# Reading the interface between a minibinder and a TfoX domain protein

The target is a bacterial protein containing a TfoX N-terminal domain. Its binding site combines a few strands with a glycine-rich loop, a loop bearing tyrosine and valine, and a tail rich in lysine, arginine and threonine.

Target sequence: MAKAPADKVALFDALVELFPDVERKGAGFPYTSANGNMFSILNENGTLALRLPVAERDAFLTRYDTTLNVAYGVVQKEYVVVPDALLANTDELREHFAVSVAYARSLRPKPTTRKKPAARKKPTTGQKPTTRKKPAG

The binder has 67 residues arranged in three helices.

Starting sequence: QNQAERDMARIRRTLRRMLRDARRRFGGSNPELIELRREFRTEPLTSTNDFYELFFEVRDVVEDLAQ

A model of the two together, with the target as the first chain:
Amino acid sequence: MAKAPADKVALFDALVELFPDVERKGAGFPYTSANGNMFSILNENGTLALRLPVAERDAFLTRYDTTLNVAYGVVQKEYVVVPDALLANTDELREHFAVSVAYARSLRPKPTTRKKPAARKKPTTGQKPTTRKKPAG
Amino acid sequence: QNQAERDMARIRRTLRRMLRDARRRFGGSNPELIELRREFRTEPLTSTNDFYELFFEVRDVVEDLAQ
């Protein structure tokens, strides 16, 4: 499975670190959620897609002359493509990212299977779950 | 409107196939995959975004297991 380019992952992670309450997920396919609602995705080609409410989304599309994200042949109608120049400009992008975080927090909380909070310390000896949550099955 | 229904159906089929392939590859007893299949069956997935969230979780688990 292809992975996003390392330089784009580094820019993404630098942006996400500015928001300590955001859940950064994905080993090879970085994405974020808030209250279990996904709101940003770093695509395999290194393109960031960002979920925005309709007014801010429409303004973003016009301002940056960009498009809605397409994944697996389907338009993700709430997600805008962040141009590479904007991804490289963390100060400007953080303002839009903050709007996206607030939007995701306004949505109904959703359960999630993956629990790898970005702020969690990396242990050297297994505070790591060896058996994930048991399904009720 | 019909396009949205077709898009959701396509994504649902893709996700079902990913879960089936993961089960074949990593076994039917893996607890994370069991939970993801349960979420696929029981969550009120009302938008393509809901399916993509589950899709990325499945992909993340598969990547971990393939390590």

Every structure and binding outcome here comes from a computer model, and none has been measured. Each variant is made from the best design so far, called the reference, and compared with it. Swaps are always in the binder, and the target's residues are marked as such.

## The valine loop and the strands

Problem: What happens when p.Ile11Leu moves a side-chain branch in helix 1?

Solution: Predicted affinity rises, and the variant becomes the reference. Both side chains rest against target Val74, while Arg10, Asp60 and Glu63 pick up contacts with target loops. Leucine branches farther from the backbone and generally suits a helix better, which may help the binder settle into place.

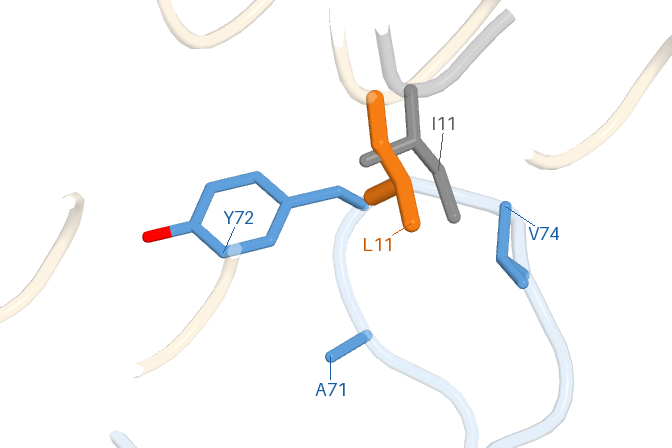
The p.Ile11Leu swap beside target Tyr72 and Val74, with the old side chain in gray, the new one in orange and target residues in blue. Here and below, any dashes link polar atoms that lie close in one sampled model; the discussion ignores those that don't recur across predictions.

Problem: In helix 3, p.Glu53Asp shortens an acid by one carbon. Does that matter?

Solution: The variant is predicted to bind much more tightly and is carried forward. In the reference, Glu53 only leans on target Met38, whereas Asp53 hydrogen-bonds to that residue's backbone and forms a salt bridge with target Lys110. Glutamate makes both bonds in the starting model too, so aspartate's advantage may lie in holding them with a less flexible side chain.

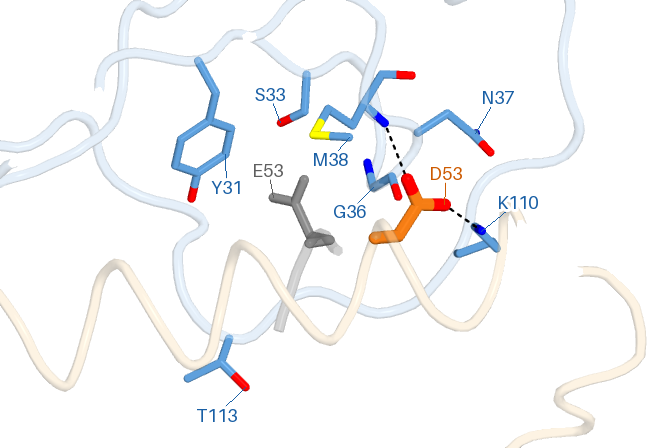
The p.Glu53Asp swap with target Asn37, Met38 and Lys110.

## The flanking loops and the basic tail

Problem: How does the binder respond when p.Arg59Met removes a charge from helix 3?

Solution: The predicted effect is negative, so arginine stays. Either residue lies against target Phe29, but Glu57 loses a hydrogen bond to the backbone of target Arg114. A cation may suit the aromatic ring better, though the contacts do not establish this.

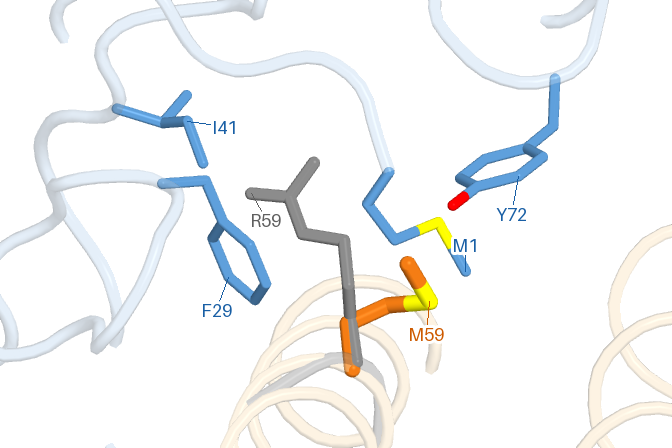
The p.Arg59Met swap near target Phe29, Ile41 and Tyr72.

Problem: What does a large aromatic group do in helix 3, introduced by p.Glu57Trp?

Solution: The modelled interface deteriorates, and the swap is dropped. Glu57 hydrogen-bonds to the backbone of target Thr113 and Arg114. Tryptophan covers the same stretch without those bonds, and three helix 2 residues lose touch with target Thr113. Bulk appears to be a poor substitute for polar contacts here.

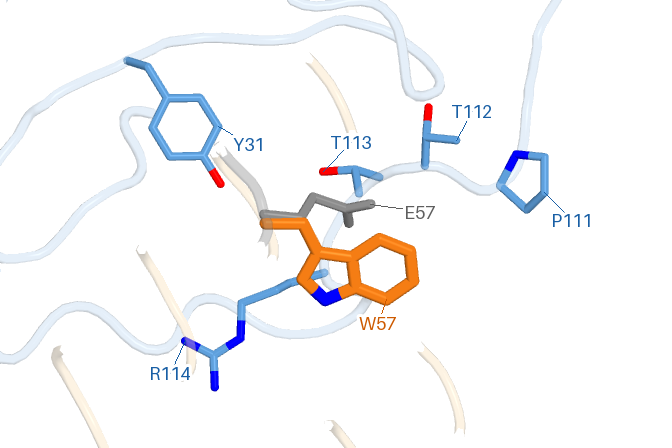
The p.Glu57Trp swap alongside target Thr112, Thr113 and Arg114.

Problem: Back in helix 1, what follows from the smaller side chain of p.Leu11Val?

Solution: Predicted affinity falls sharply, and leucine is kept. Valine still reaches target Val74, but Tyr52 loses its hydrogen bond to that residue's backbone and its contact with target Tyr72. Asp60 also stops bonding to target Tyr31. Valine and isoleucine both branch next to the backbone and both trail leucine, suggesting that shape matters at this position.

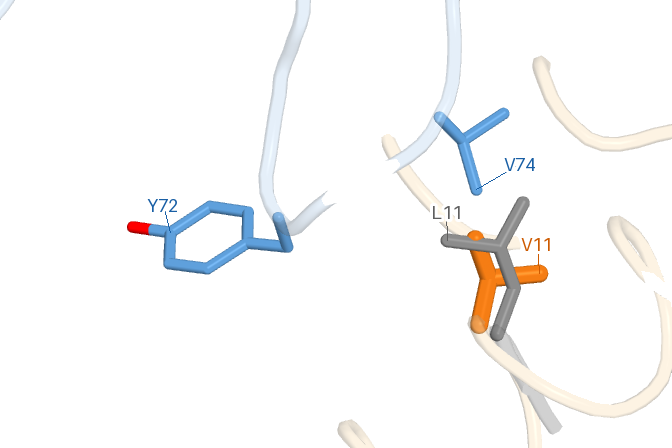
The p.Leu11Val swap next to target Tyr72 and Val74.

Problem: Near the end of helix 3, p.Glu63Leu trades an acid for a hydrocarbon. With what result?

Solution: This variant is predicted to bind more weakly and is set aside. Glu63 hydrogen-bonds to the backbone of target Gly28 and Phe29, while leucine merely touches the latter. A glycine-rich loop leaves its backbone accessible, which probably rewards a side chain able to accept hydrogen bonds.

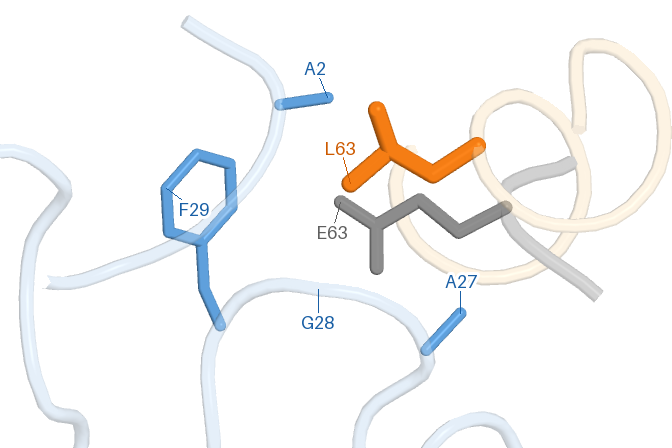
The p.Glu63Leu swap by target Ala27, Gly28 and Phe29.

Problem: How does p.Glu57Tyr fare, placing a ring with a hydroxyl group in helix 3?

Solution: The predicted effect is strongly negative, so Glu57 remains. Tyrosine touches target Thr113 but makes neither of glutamate's bonds to the tail backbone. Glu32 and Asp60 also lose their salt bridges to target Arg114. Both aromatic swaps at this position seem to disturb a wider network holding the tail.

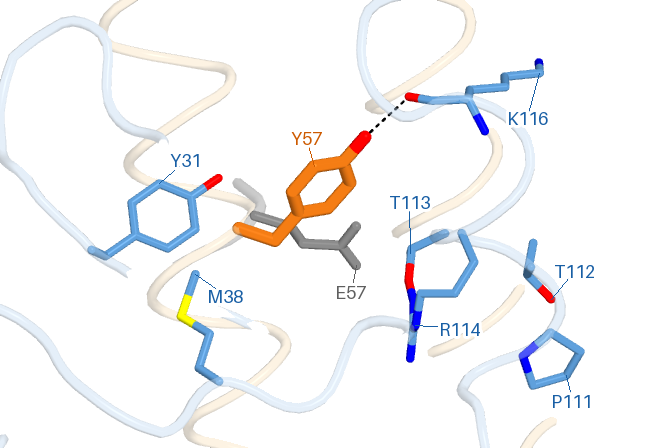
The p.Glu57Tyr swap with target Thr112, Thr113 and Arg114.

Problem: What comes of adding one carbon in helix 3 through p.Val61Ile?

Solution: Predicted affinity is about the same, and the reference stands. Both residues sit against target Arg114, so the extra carbon finds no new partner. Asp60 loses its hydrogen bond to target Tyr31 at little apparent cost.

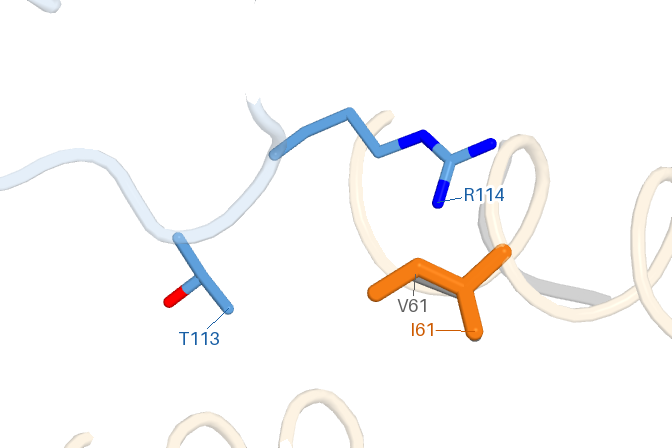
The p.Val61Ile swap beside target Thr113 and Arg114.

Problem: Early in helix 3, p.Asp50Asn turns an acid into its amide. What is the effect?

Solution: The modelled interface deteriorates markedly, and aspartate is retained. Its salt bridge with target Lys110 becomes an ordinary hydrogen bond, and Glu43 and Glu57 each lose a contact with the tail. Since the two side chains are nearly the same size, the missing negative charge is the likely cause.

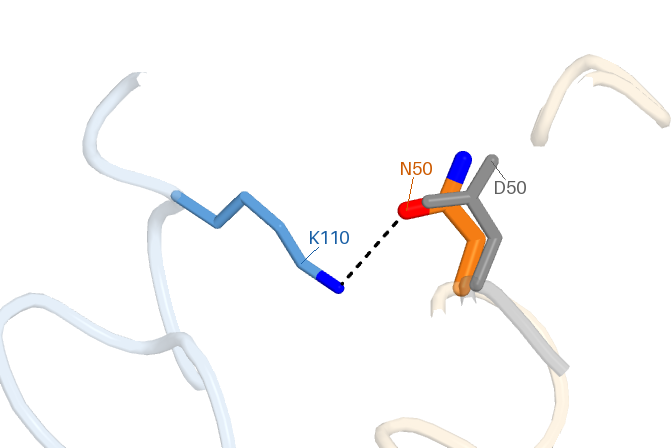
The p.Asp50Asn swap and target Lys110.

Problem: What happens when p.Glu39Arg in helix 2 arrives together with p.Phe55Ile in helix 3?

Solution: Predicted affinity rises substantially, and both swaps enter the reference. Arg39 keeps the hydrogen bond that glutamate makes to target Thr113 and adds one to the backbone of target Pro111. Ile55 meets target Tyr72, as phenylalanine does, and Asp64 gains contact with target Arg114. Arginine can donate a bond to a backbone carbonyl, and isoleucine may fit more comfortably, but neither is tested alone, so the credit belongs to the pair.

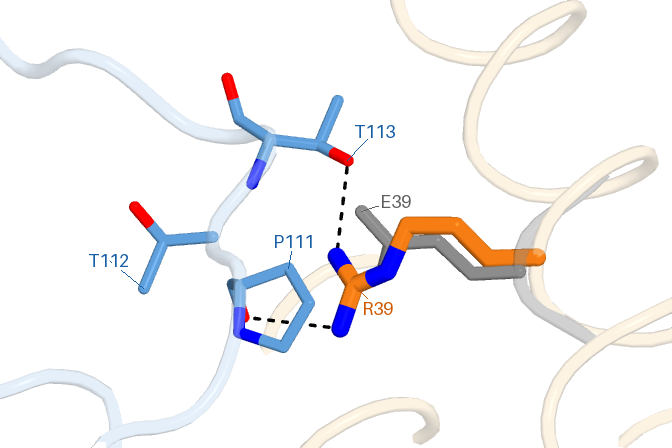
The p.Glu39Arg swap near target Pro111, Thr112 and Thr113.

## The rim of the site

Problem: Does shortening the acid late in helix 3, with p.Glu63Asp, make a difference?

Solution: The predicted effect is neutral, so glutamate stays. Aspartate remains against target Ala27 and Gly28 but lacks the hydrogen bonds to the loop backbone. Those bonds alone therefore cannot explain the leucine result, and keeping a charged or polar group here may matter more.

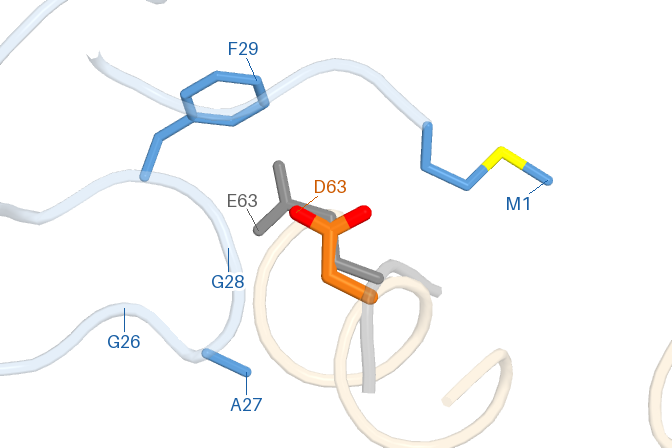
The p.Glu63Asp swap with target Ala27, Gly28 and Phe29.

Problem: At opposite ends of helix 3, p.Asp50Ser and p.Asp64Ala install small neutral residues. How does the pair do?

Solution: The variant is predicted to bind more weakly, and neither swap is kept. Asp50 and Asp64 form salt bridges with target Lys110 and Arg114 respectively, whereas their replacements hardly reach the target. This fits a preference for acids along the basic tail, although the cost cannot be divided between the two swaps.

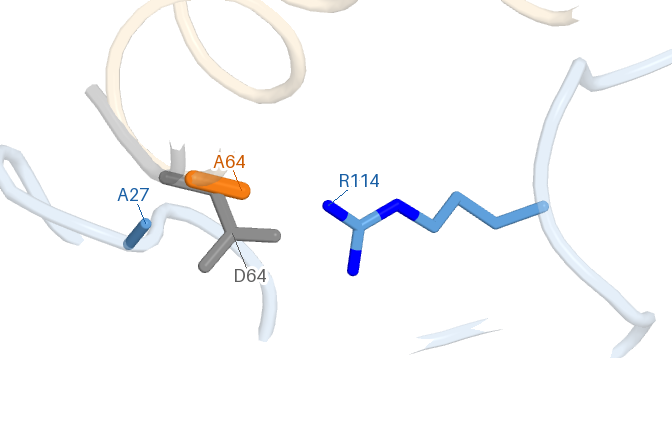
The p.Asp64Ala swap beside target Ala27 and Arg114.

Problem: In helix 1, what does p.Arg10Asn change by replacing a long cation with a short amide?

Solution: Predicted affinity barely moves, leaving the reference as it is. Arg10 lies along target Gly73 and Val74 and hydrogen-bonds to the glycine's backbone, while asparagine only grazes the valine. A new hydrogen bond from Asn49 to target Glu78 may compensate, or the arginine's contacts may simply be worth little.

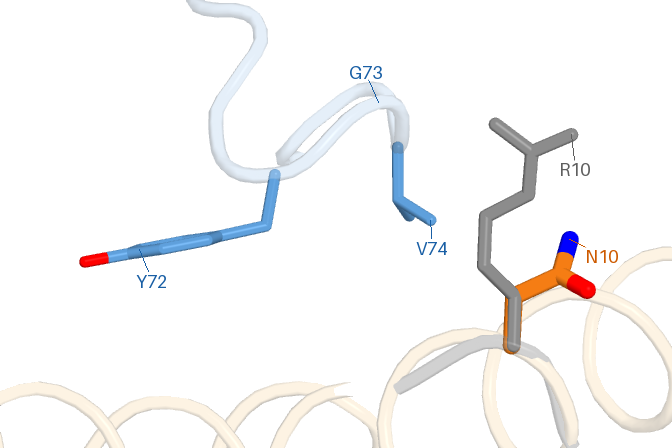
The p.Arg10Asn swap near target Gly73 and Val74.

## The hydrophobic patch and its neighbours

Problem: Midway along helix 3, p.Phe56Ile exchanges a ring for a branched chain. What follows?

Solution: The modelled interface is about as good as before, and Phe56 stays. Isoleucine touches the same target residues: Tyr31, Met38, Ile41 and Tyr72. Nearby, Tyr52 trades some contacts for others. The patch appears to accept a hydrophobic side chain with or without a ring.

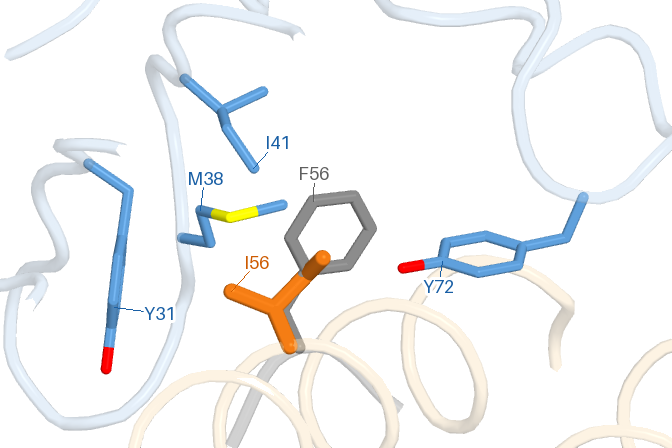
The p.Phe56Ile swap among target Tyr31, Met38, Ile41 and Tyr72.

Problem: How does a small, hydroxyl-bearing residue perform in helix 1, as p.Arg10Thr?

Solution: The variant is predicted to bind about as tightly as the reference and is not adopted. Threonine keeps contact with target Val74 but gives up arginine's hold on target Gly73. With two replacements tolerated, that backbone hydrogen bond looks dispensable.

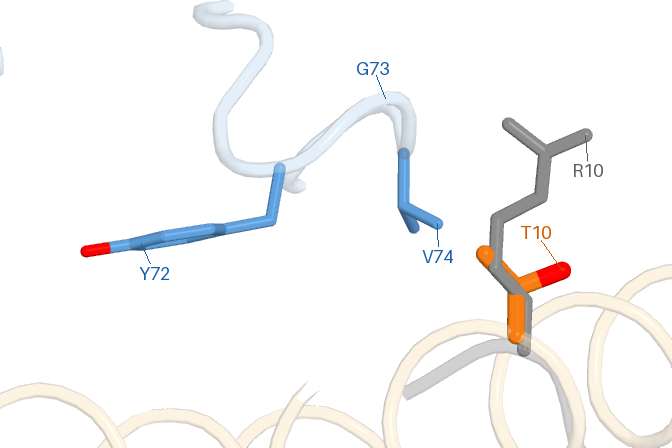
The p.Arg10Thr swap by target Tyr72, Gly73 and Val74.

Problem: Together, p.Tyr52Phe and p.Phe56Tyr move a hydroxyl one turn along helix 3. Does its placement count?

Solution: There is no clear change in predicted affinity, so the reference holds. Phe52 loses tyrosine's hydrogen bonds to the backbone of target Ala71 and Val74 but still nestles against that loop. Tyr56 keeps phenylalanine's partners except target Tyr31. The preserved ring contacts may be enough, though opposing effects could also cancel.

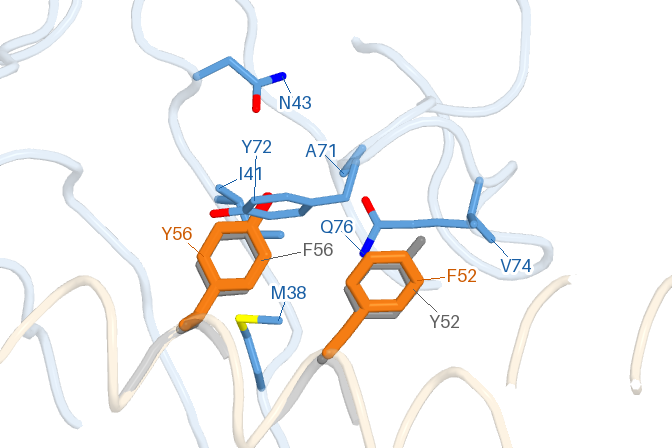
The p.Tyr52Phe and p.Phe56Tyr swaps with target Met38, Ile41, Ala71, Tyr72 and Val74.

Problem: In helix 2, what results from p.Glu32Gln, an amide of similar length?

Solution: Predicted affinity falls, and glutamate is kept. Glutamine still touches target Thr113 but cannot form the salt bridge to target Arg114. Glu35, Leu36 and Glu57 each lose a tail contact as well, and two new hydrogen bonds elsewhere do not make up the difference. As at position 50, charge seems to be what matters.

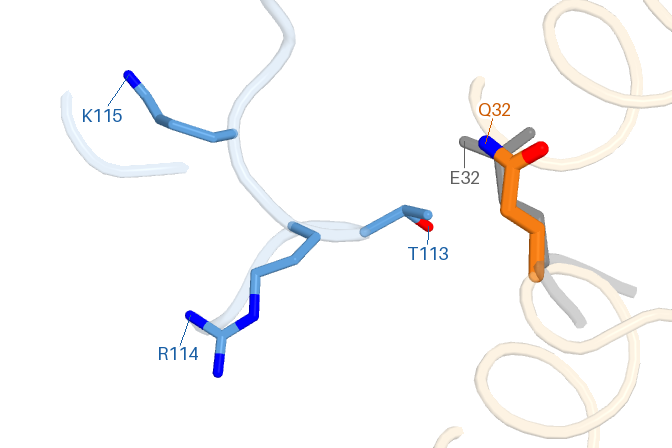
The p.Glu32Gln swap alongside target Thr113, Arg114 and Lys115.

## The whole interface

The best design carries p.Ile11Leu, p.Glu39Arg, p.Glu53Asp and p.Phe55Ile, and it is predicted to bind far more tightly than the starting sequence.

Final sequence: QNQAERDMARLRRTLRRMLRDARRRFGGSNPELIELRRRFRTEPLTSTNDFYDLIFEVRDVVEDLAQ

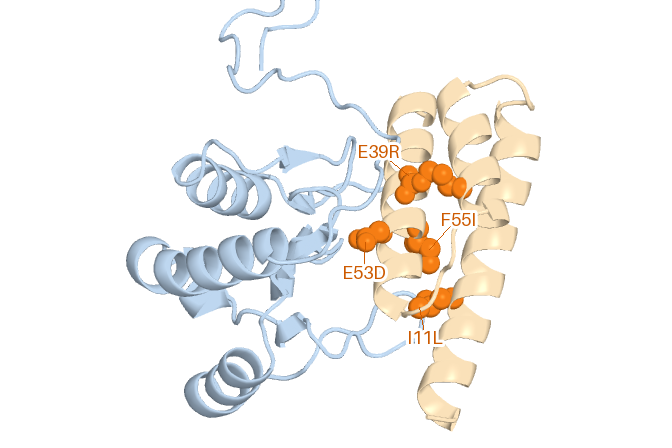
The final complex, with the target in pale blue, the binder in pale orange and the side chains that differ from the start as orange spheres.

The predictions favor acids facing the target's basic tail: Asp50 and the short Asp53 at target Lys110, Glu32 at target Arg114, and Glu57 along the tail backbone. Asp60 and Asp64 also pair with target Arg114, though neither is tested alone. Arg39 and Ile55 are favored as a pair.

Elsewhere, the models prefer leucine at position 11 against target Val74, arginine at 59 against target Phe29, and an acid of either length at 63. Positions 52 and 56 cover the valine loop and the hydrophobic patch with bulky, largely nonpolar side chains and allow some variation, as do positions 10 and 61. The changes to avoid, on these predictions, are neutralizing the acids at 32 and 50, placing aromatic rings at 57, using valine or isoleucine at 11, and replacing the charged residues at 59 or 63 with hydrophobic ones.